Biochemist: The target is marmoset 14 kDa phosphohistidine phosphatase: MAAAGLAHIPDVDIDSDGVFKYVLIRIHSAPRSGAPAAESKEIVRGYKWAEYHADIYDKVSGDMQKQGCDCECLGGGRISHQSQDKKIHVYGYSMAYGPAQHSISTEKIKAKYPDYEVTWANDGY

The starting binder, a 64-residue minibinder, is: GINVDELSDEEIEELMAELEAIGDEIQAGGVTREPWRRYEALRREYEPVLARYRAVRARRRAAQ

Here is the predicted structure of the unmutated complex.
Amino acid sequence: MAAAGLAHIPDVDIDSDGVFKYVLIRIHSAPRSGAPAAESKEIVRGYKWAEYHADIYDKVSGDMQKQGCDCECLGGGRISHQSQDKKIHVYGYSMAYGPAQHSISTEKIKAKYPDYEVTWANDGY
Amino acid sequence: GINVDELSDEEIEELMAELEAIGDEIQAGGVTREPWRRYEALRREYEPVLARYRAVRARRRAAQ
Repeated sequence: MAAAGLAHIPDVDIDSDGVFKYVLIRIHSAPRSGAPAAESKEIVRGYKWAEYHADIYDKVSGDMQKQGCDCECLGGGRISHQSQDKKIHVYGYSMAYGPAQHSISTEKIKAKYPDYEVTWANDGY
Repeated sequence: GINVDELSDEEIEELMAELEAIGDEIQAGGVTREPWRRYEALRREYEPVLARYRAVRARRRAAQ
């Protein structure tokens, strides 16, 4: 019996270069009947194609549900990704879902981009 | 707060599109704390709309 794992789901998937919307999502592996409580983790998703934060959340939560995982949106904001300068800035908020805790998002982004300057702010500069 | 009981799903989505446009304008406003306070006030005033919008999106997801 293999343990239900979330390790195959990337912590961070964001577009390169530009300013785009992002959401912070908590995912839960659903327990099987009679199993202990599911594990959870937070993931960062941000894409240029999204007009609204809900577009990202709908797409990602749909993909997670197909894998038997539940999701909750923990808020959103924007990411400025400048790959030539190796800088990522996490800021702003989602009108629909509120502001994400950008410090969490930033720590995950730093793990994927260890050579970048990754910063965050609660306002929209 | 705002009474949303008589609004259709389409009316909620239209109002949310306007709120998103205002939110985008606020976020473009610079480095001061005034944009953040305006954002918080707007979300507090329109929370029933925001909650209804999240439910509309959730129902749409469940129908797939």

Where do they meet?

Structural biologist: Two binder helices lie across the target's loop from Tyr93 to Pro99, its neighbouring stretch from Tyr52 to Asp58, and its strand residues Lys21 and Arg78. All structures and binding changes here come from computation, not laboratory measurement.

Biochemist: The opening round puts tryptophan in place of Glu20, which rests against the target's Tyr52, and leucine in place of Val31, a loop residue with no stable contact. Does that reduce predicted affinity?

Structural biologist: Yes, greatly. No reliable bound arrangement emerges. Tryptophan may be too bulky there, but the two substitutions can't be judged separately.

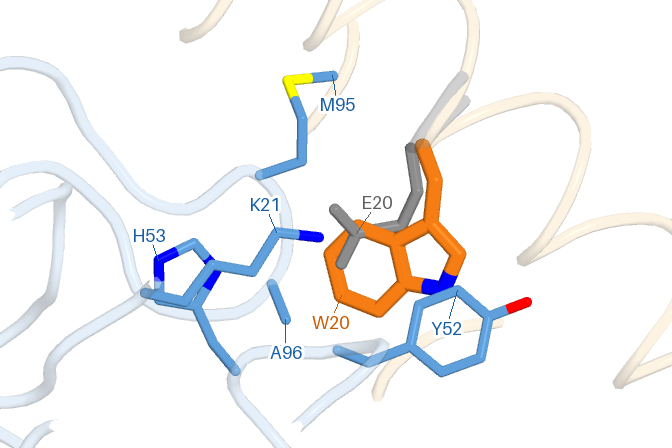
Tryptophan in place of Glu20 near Lys21, Tyr52 and His53, with the old side chain gray, the new one orange and target residues blue. Each close-up shows one of several predicted models, with close polar atoms joined by dashes; the text follows the consensus of the predictions, so the two can differ.

Biochemist: In what direction, if any, would lysine in place of Leu19 move binding? This first-helix leucine only grazes the target's Met95.

Structural biologist: Downward, in the prediction. Lysine grazes Met95 too, but the binder's Arg43 loses its packing and hydrogen bond there, despite new contacts elsewhere. A charge may be unwelcome beside that nonpolar patch.

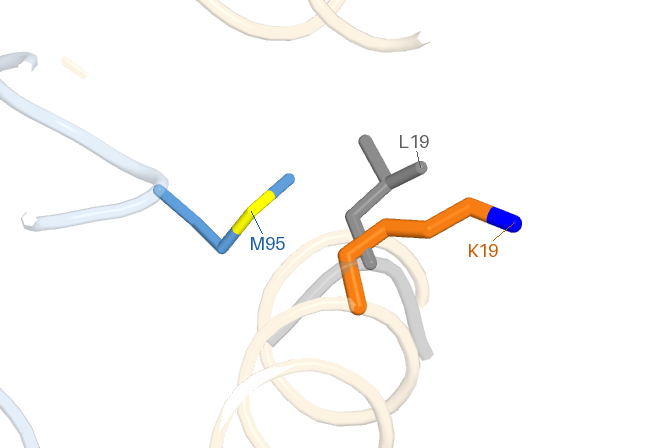
Lysine in place of Leu19, with the target's Met95.

Biochemist: Tyr53, on the second helix, sits against the target's Ala54 and Ala96. Does binding survive threonine in place of Tyr53 intact?

Structural biologist: No, predicted binding weakens sharply, and the binder finds no convincing placement. Two alanines leave room for a large ring, and threonine is probably too short to fill it.

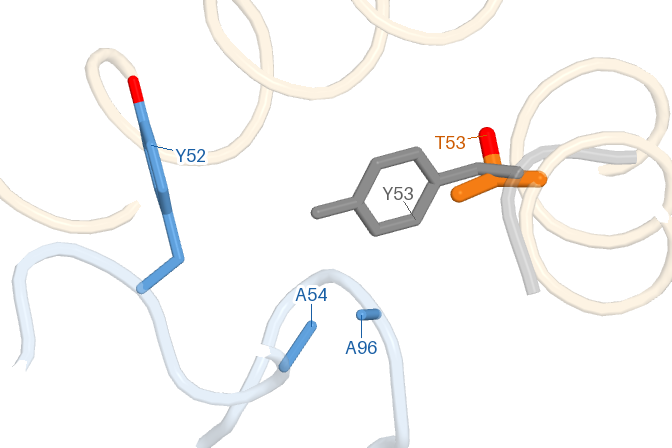
Threonine in place of Tyr53, with the target's Tyr52, Ala54 and Ala96.

Biochemist: Is glutamine in place of Met16 an improvement or a regression? The methionine leans from the first helix onto the target's Met95 and Ala96.

Structural biologist: Neither; predicted binding is on par with the running best, still the starting design. Glutamine just brushes the target's Tyr52 and Ala96, while the binder's Glu20 gains a salt bridge to Lys21. The methionine's packing seems dispensable.

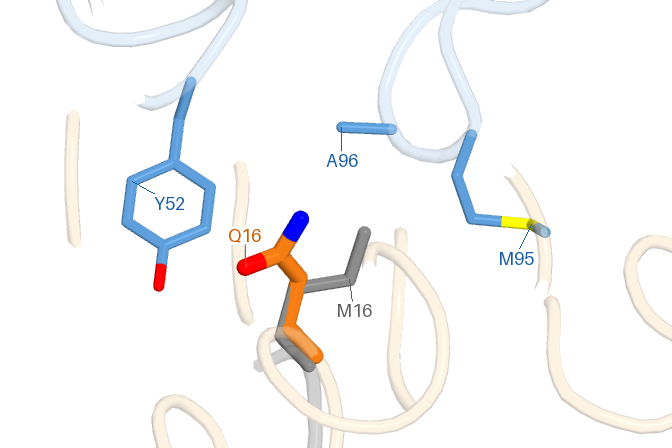
Glutamine in place of Met16, with the target's Tyr52, Met95 and Ala96.

Biochemist: Does lysine in place of Ile26, a first-helix residue skimming the target's Tyr93, reduce affinity?

Structural biologist: No, predicted affinity stays about the same, so isoleucine remains. Lysine also skims Tyr93, and the binder gains contacts around that tyrosine while losing some at Met95. This position looks peripheral.

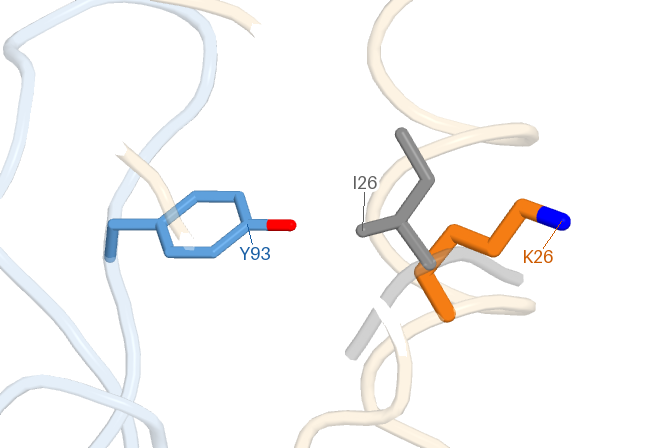
Lysine in place of Ile26, with the target's Tyr93.

Biochemist: Next come glutamine in place of Glu20, beside the target's Tyr52, and glutamate in place of Arg54, which lies against the target's Tyr97 and hydrogen-bonds to its Ala96 backbone. Which way does binding move?

Structural biologist: Steeply downward in the prediction, with no dependable complex. Glutamate cannot donate arginine's hydrogen bond and may be repelled by the target's Asp55 and Asp58, though losing the charge at position 20 could also matter.

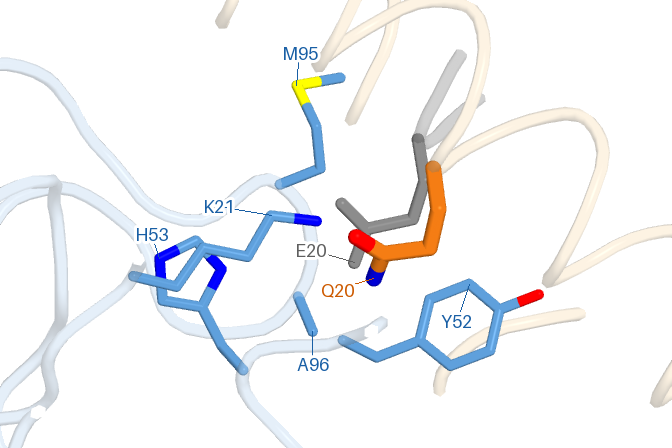
Glutamine in place of Glu20, with the target's Lys21, Tyr52 and His53.

Biochemist: Gln27, on the first helix, hydrogen-bonds to the target's Arg78 and Tyr93 backbone, and packs against that tyrosine. Does binding survive asparagine in place of Gln27?

Structural biologist: Yes, it is predicted to stay intact, without a gain, so glutamine stays. Asparagine touches Arg78 without the hydrogen bond but keeps the bond to Tyr93's backbone, which may be the more useful one.

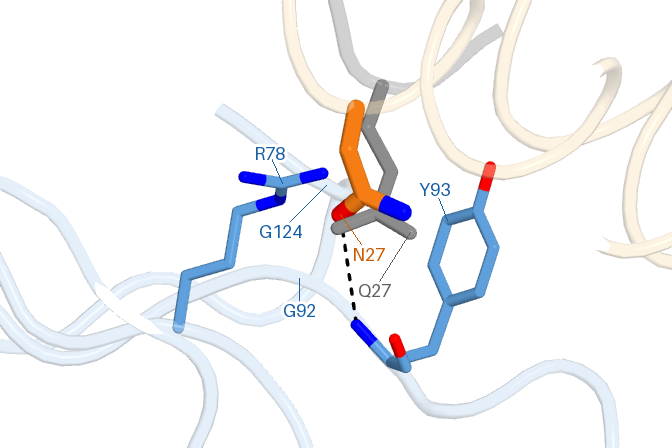
Asparagine in place of Gln27, with the target's Arg78, Gly92 and Tyr93.

Biochemist: Now serine in place of Arg43, which packs against the target's Met95 and bonds to its backbone, plus valine in place of Tyr53, over the target's two alanines. Improvement or regression?

Structural biologist: A large predicted regression, with no trustworthy docking. Losing the ring could be enough, as with threonine, so serine's share is unknown.

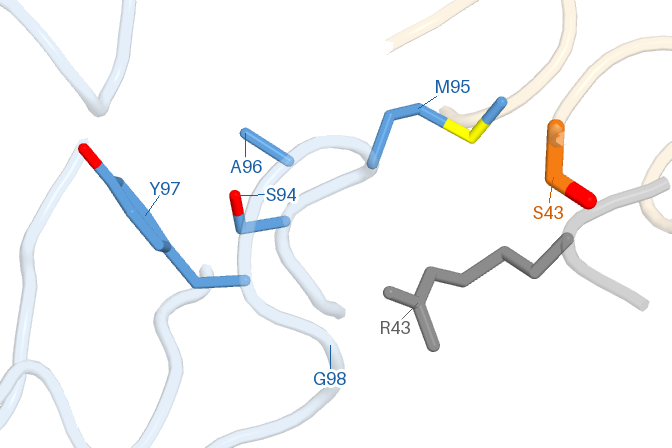
Serine in place of Arg43, with the target's Ser94, Met95 and Ala96.

Biochemist: Take leucine in place of Met16, by the target's Met95 and Ala96, with phenylalanine in place of Glu20, by its Tyr52. Does that reduce affinity?

Structural biologist: Yes, predicted affinity falls, and the binder's position becomes uncertain. Every design so far lacking Glu20 has suffered, which casts suspicion on phenylalanine, but each carried another substitution.

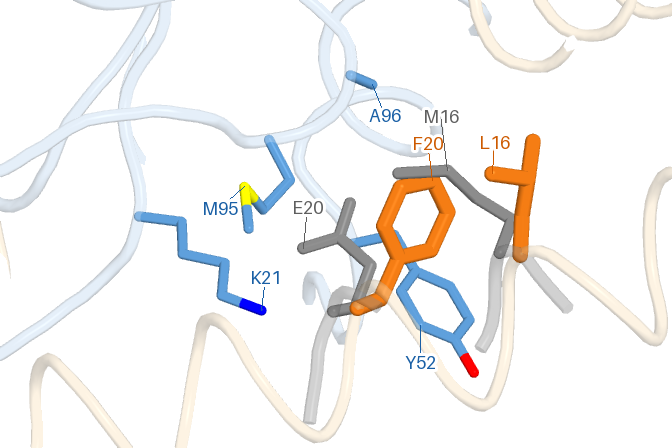
Phenylalanine in place of Glu20 and leucine in place of Met16, with the target's Lys21, Tyr52, Met95 and Ala96.

Biochemist: Pro35, in the second helix, has no lasting target contact. In what direction would asparagine in place of Pro35 move binding?

Structural biologist: Upward, by the prediction, and this becomes the running best. Asparagine only brushes the target's Tyr93, too little to explain the gain. Removing proline's backbone constraint might help the neighbouring Trp36 settle.

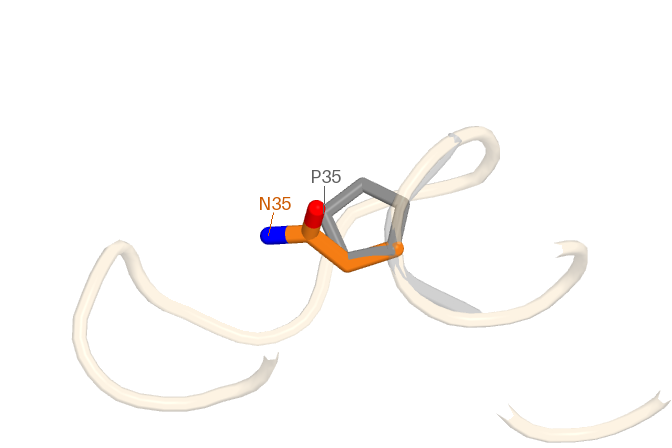
Asparagine in place of Pro35, with no target residue near enough to draw.

Biochemist: Does binding survive alanine in place of Glu18, a first-helix residue that doesn't engage the target?

Structural biologist: Yes, predicted binding is essentially unchanged, and the substitution isn't kept. Alanine makes no contact either, suggesting the interface has little use for this side chain.

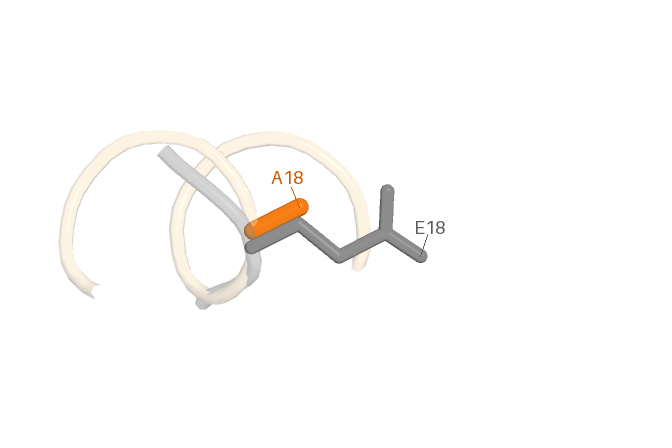
Alanine in place of Glu18, with no target residue near enough to draw.

Biochemist: Consider glycine in place of Met16, still against the target's Met95 and Ala96, with methionine in place of Val31, which now touches its Tyr125. Improvement or regression?

Structural biologist: A predicted improvement, and both are carried forward. Gly16 makes no steady contact, while Met31 reaches the target's Tyr91, Gly92, Tyr93 and Asp123. The binder's Ala17 meets Tyr52, and Glu20 gains packing on Ala96 and a hydrogen bond to His53's backbone. Glycine may let the helix approach more closely, and methionine may anchor the loop, but neither can be credited alone.

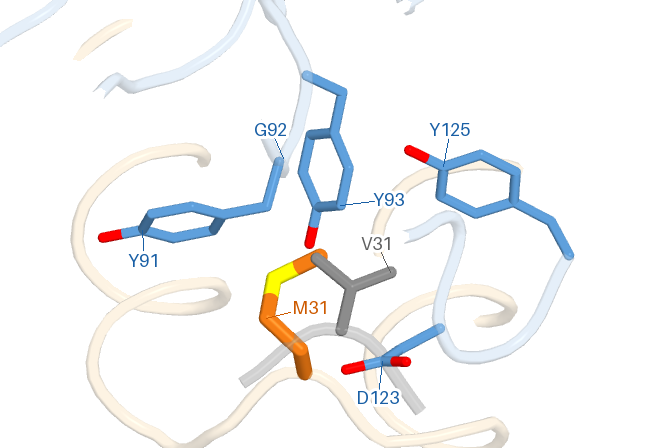
Methionine in place of Val31, with the target's Tyr91, Gly92, Tyr93, Asp123 and Tyr125.

Biochemist: Does methionine in place of Gln27, with its hydrogen bonds to the target's Arg78 and Tyr93, reduce affinity?

Structural biologist: Yes, the prediction is weaker. Methionine packs against Arg78, Gly92 and Tyr93, and its backbone bonds to Tyr93, but its side chain cannot replace the amide's hydrogen bonding. Since asparagine was tolerated, polarity probably matters more than length.

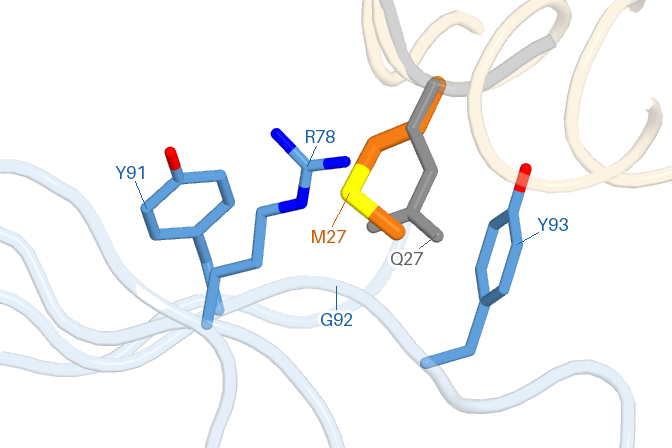
Methionine in place of Gln27, with the target's Arg78, Gly92 and Tyr93.

Biochemist: Which way would methionine in place of Glu40 move binding? That second-helix glutamate has no consistent target contact.

Structural biologist: Upward in the prediction, giving a new running best. Methionine makes no steady contact either, though the binder's Glu20 adds a hydrogen bond to the target's Ala54 backbone. The effect seems indirect, and the contacts don't reveal its cause.

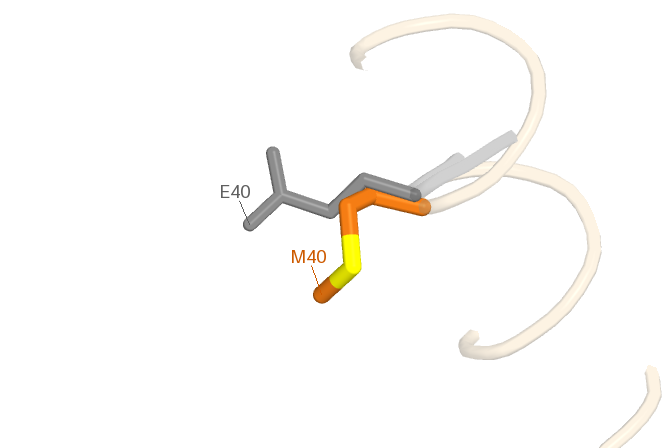
Methionine in place of Glu40, with no target residue near enough to draw.

Biochemist: Leu50, on the second helix, rests on the target's Met95. Does binding survive isoleucine in place of Leu50?

Structural biologist: Yes, it is predicted to hold about level, so leucine stays. Isoleucine touches both Met95 and Ala96, while Glu20's bond to the target's Ala54 disappears. Either aliphatic shape apparently suits this patch.

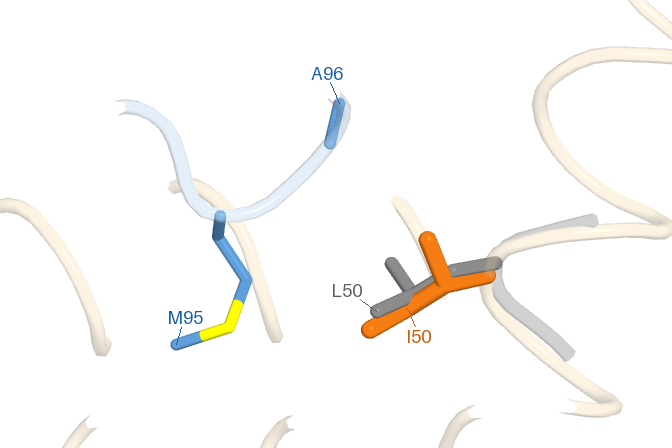
Isoleucine in place of Leu50, with the target's Met95 and Ala96.

Biochemist: Glu20 now packs against the target's Tyr52 and Ala96 and bonds to the backbone of its His53 and Ala54. Is asparagine in place of Glu20 an improvement or a regression?

Structural biologist: A predicted regression. Of those contacts, asparagine keeps only Tyr52. Glutamate's reach and charge probably suit the backbone NH groups there, consistent with the earlier paired substitutions.

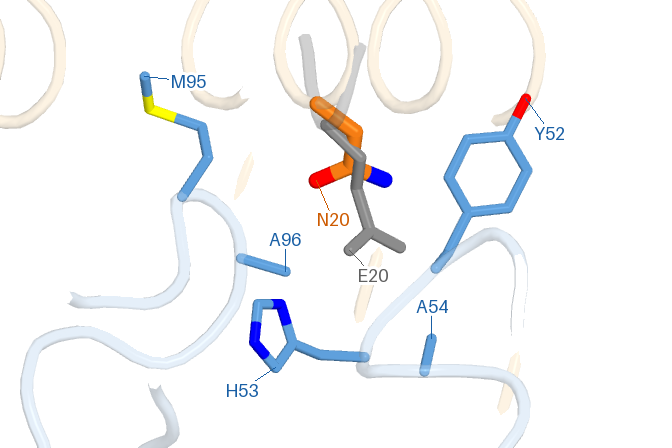
Asparagine in place of Glu20, with the target's Tyr52, His53, Ala54 and Ala96.

Biochemist: What about valine in place of Gln27, the partner of the target's Arg78 and Tyr93, with alanine in place of Tyr53, which covers its Ala54 and Ala96? Does affinity fall?

Structural biologist: Yes, predicted affinity falls a long way. Valine only packs against Tyr93, alanine loses touch with the target, and the binder's Glu20 lets go of Ala54 and Ala96. Both positions have proved sensitive alone, so both substitutions probably contribute.

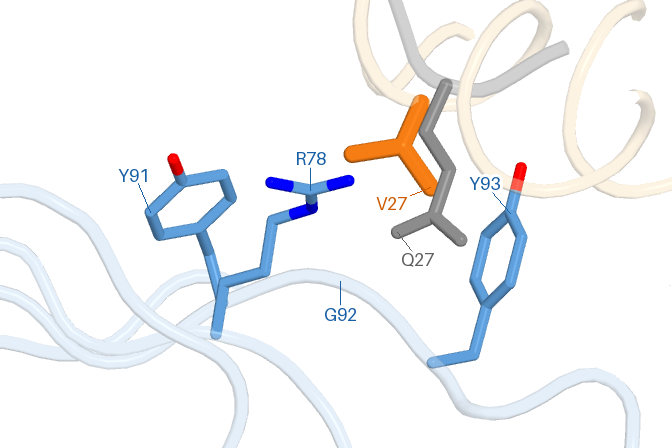
Valine in place of Gln27, with the target's Arg78, Gly92 and Tyr93.

Biochemist: Which design is best overall?

Structural biologist: The one carrying Gly16, Met31, Asn35 and Met40, with a confidently modelled interface and far better predicted binding than the start: GINVDELSDEEIEELGAELEAIGDEIQAGGMTRENWRRYMALRREYEPVLARYRAVRARRRAAQ

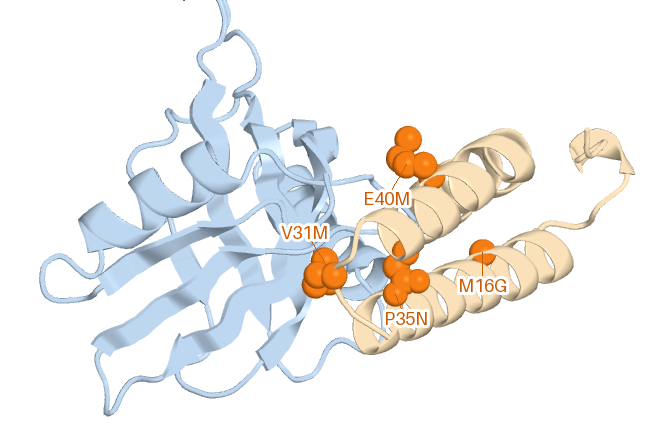
The final complex, with the target pale blue, the binder pale orange and side chains that differ from the start as orange spheres.

Biochemist: So what does this target want from a binder?

Structural biologist: The predictions favor a large ring at binder position 53 over the target's Ala54 and Ala96, glutamate at 20 reaching its His53 and Ala54 backbone, and an amide at 27 bonding to its Tyr93 backbone. Leucine or isoleucine at 50 suits the target's Met95. Glycine at 16 and methionine at 31 are favored as a pair, and asparagine at 35 and methionine at 40 help for unclear reasons.

The modelled interface also uses the binder's Trp36 and Tyr39 against the target's Tyr93, Asp24 against its Lys21 and Arg78, Arg43 and Arg54 on its Met95 and Ala96 backbone, and Arg57 and Arg61 by its Asp58, though none was changed alone. The predictions disfavor small side chains at 53, replacing Glu20, nonpolar residues at 27 and lysine at 19.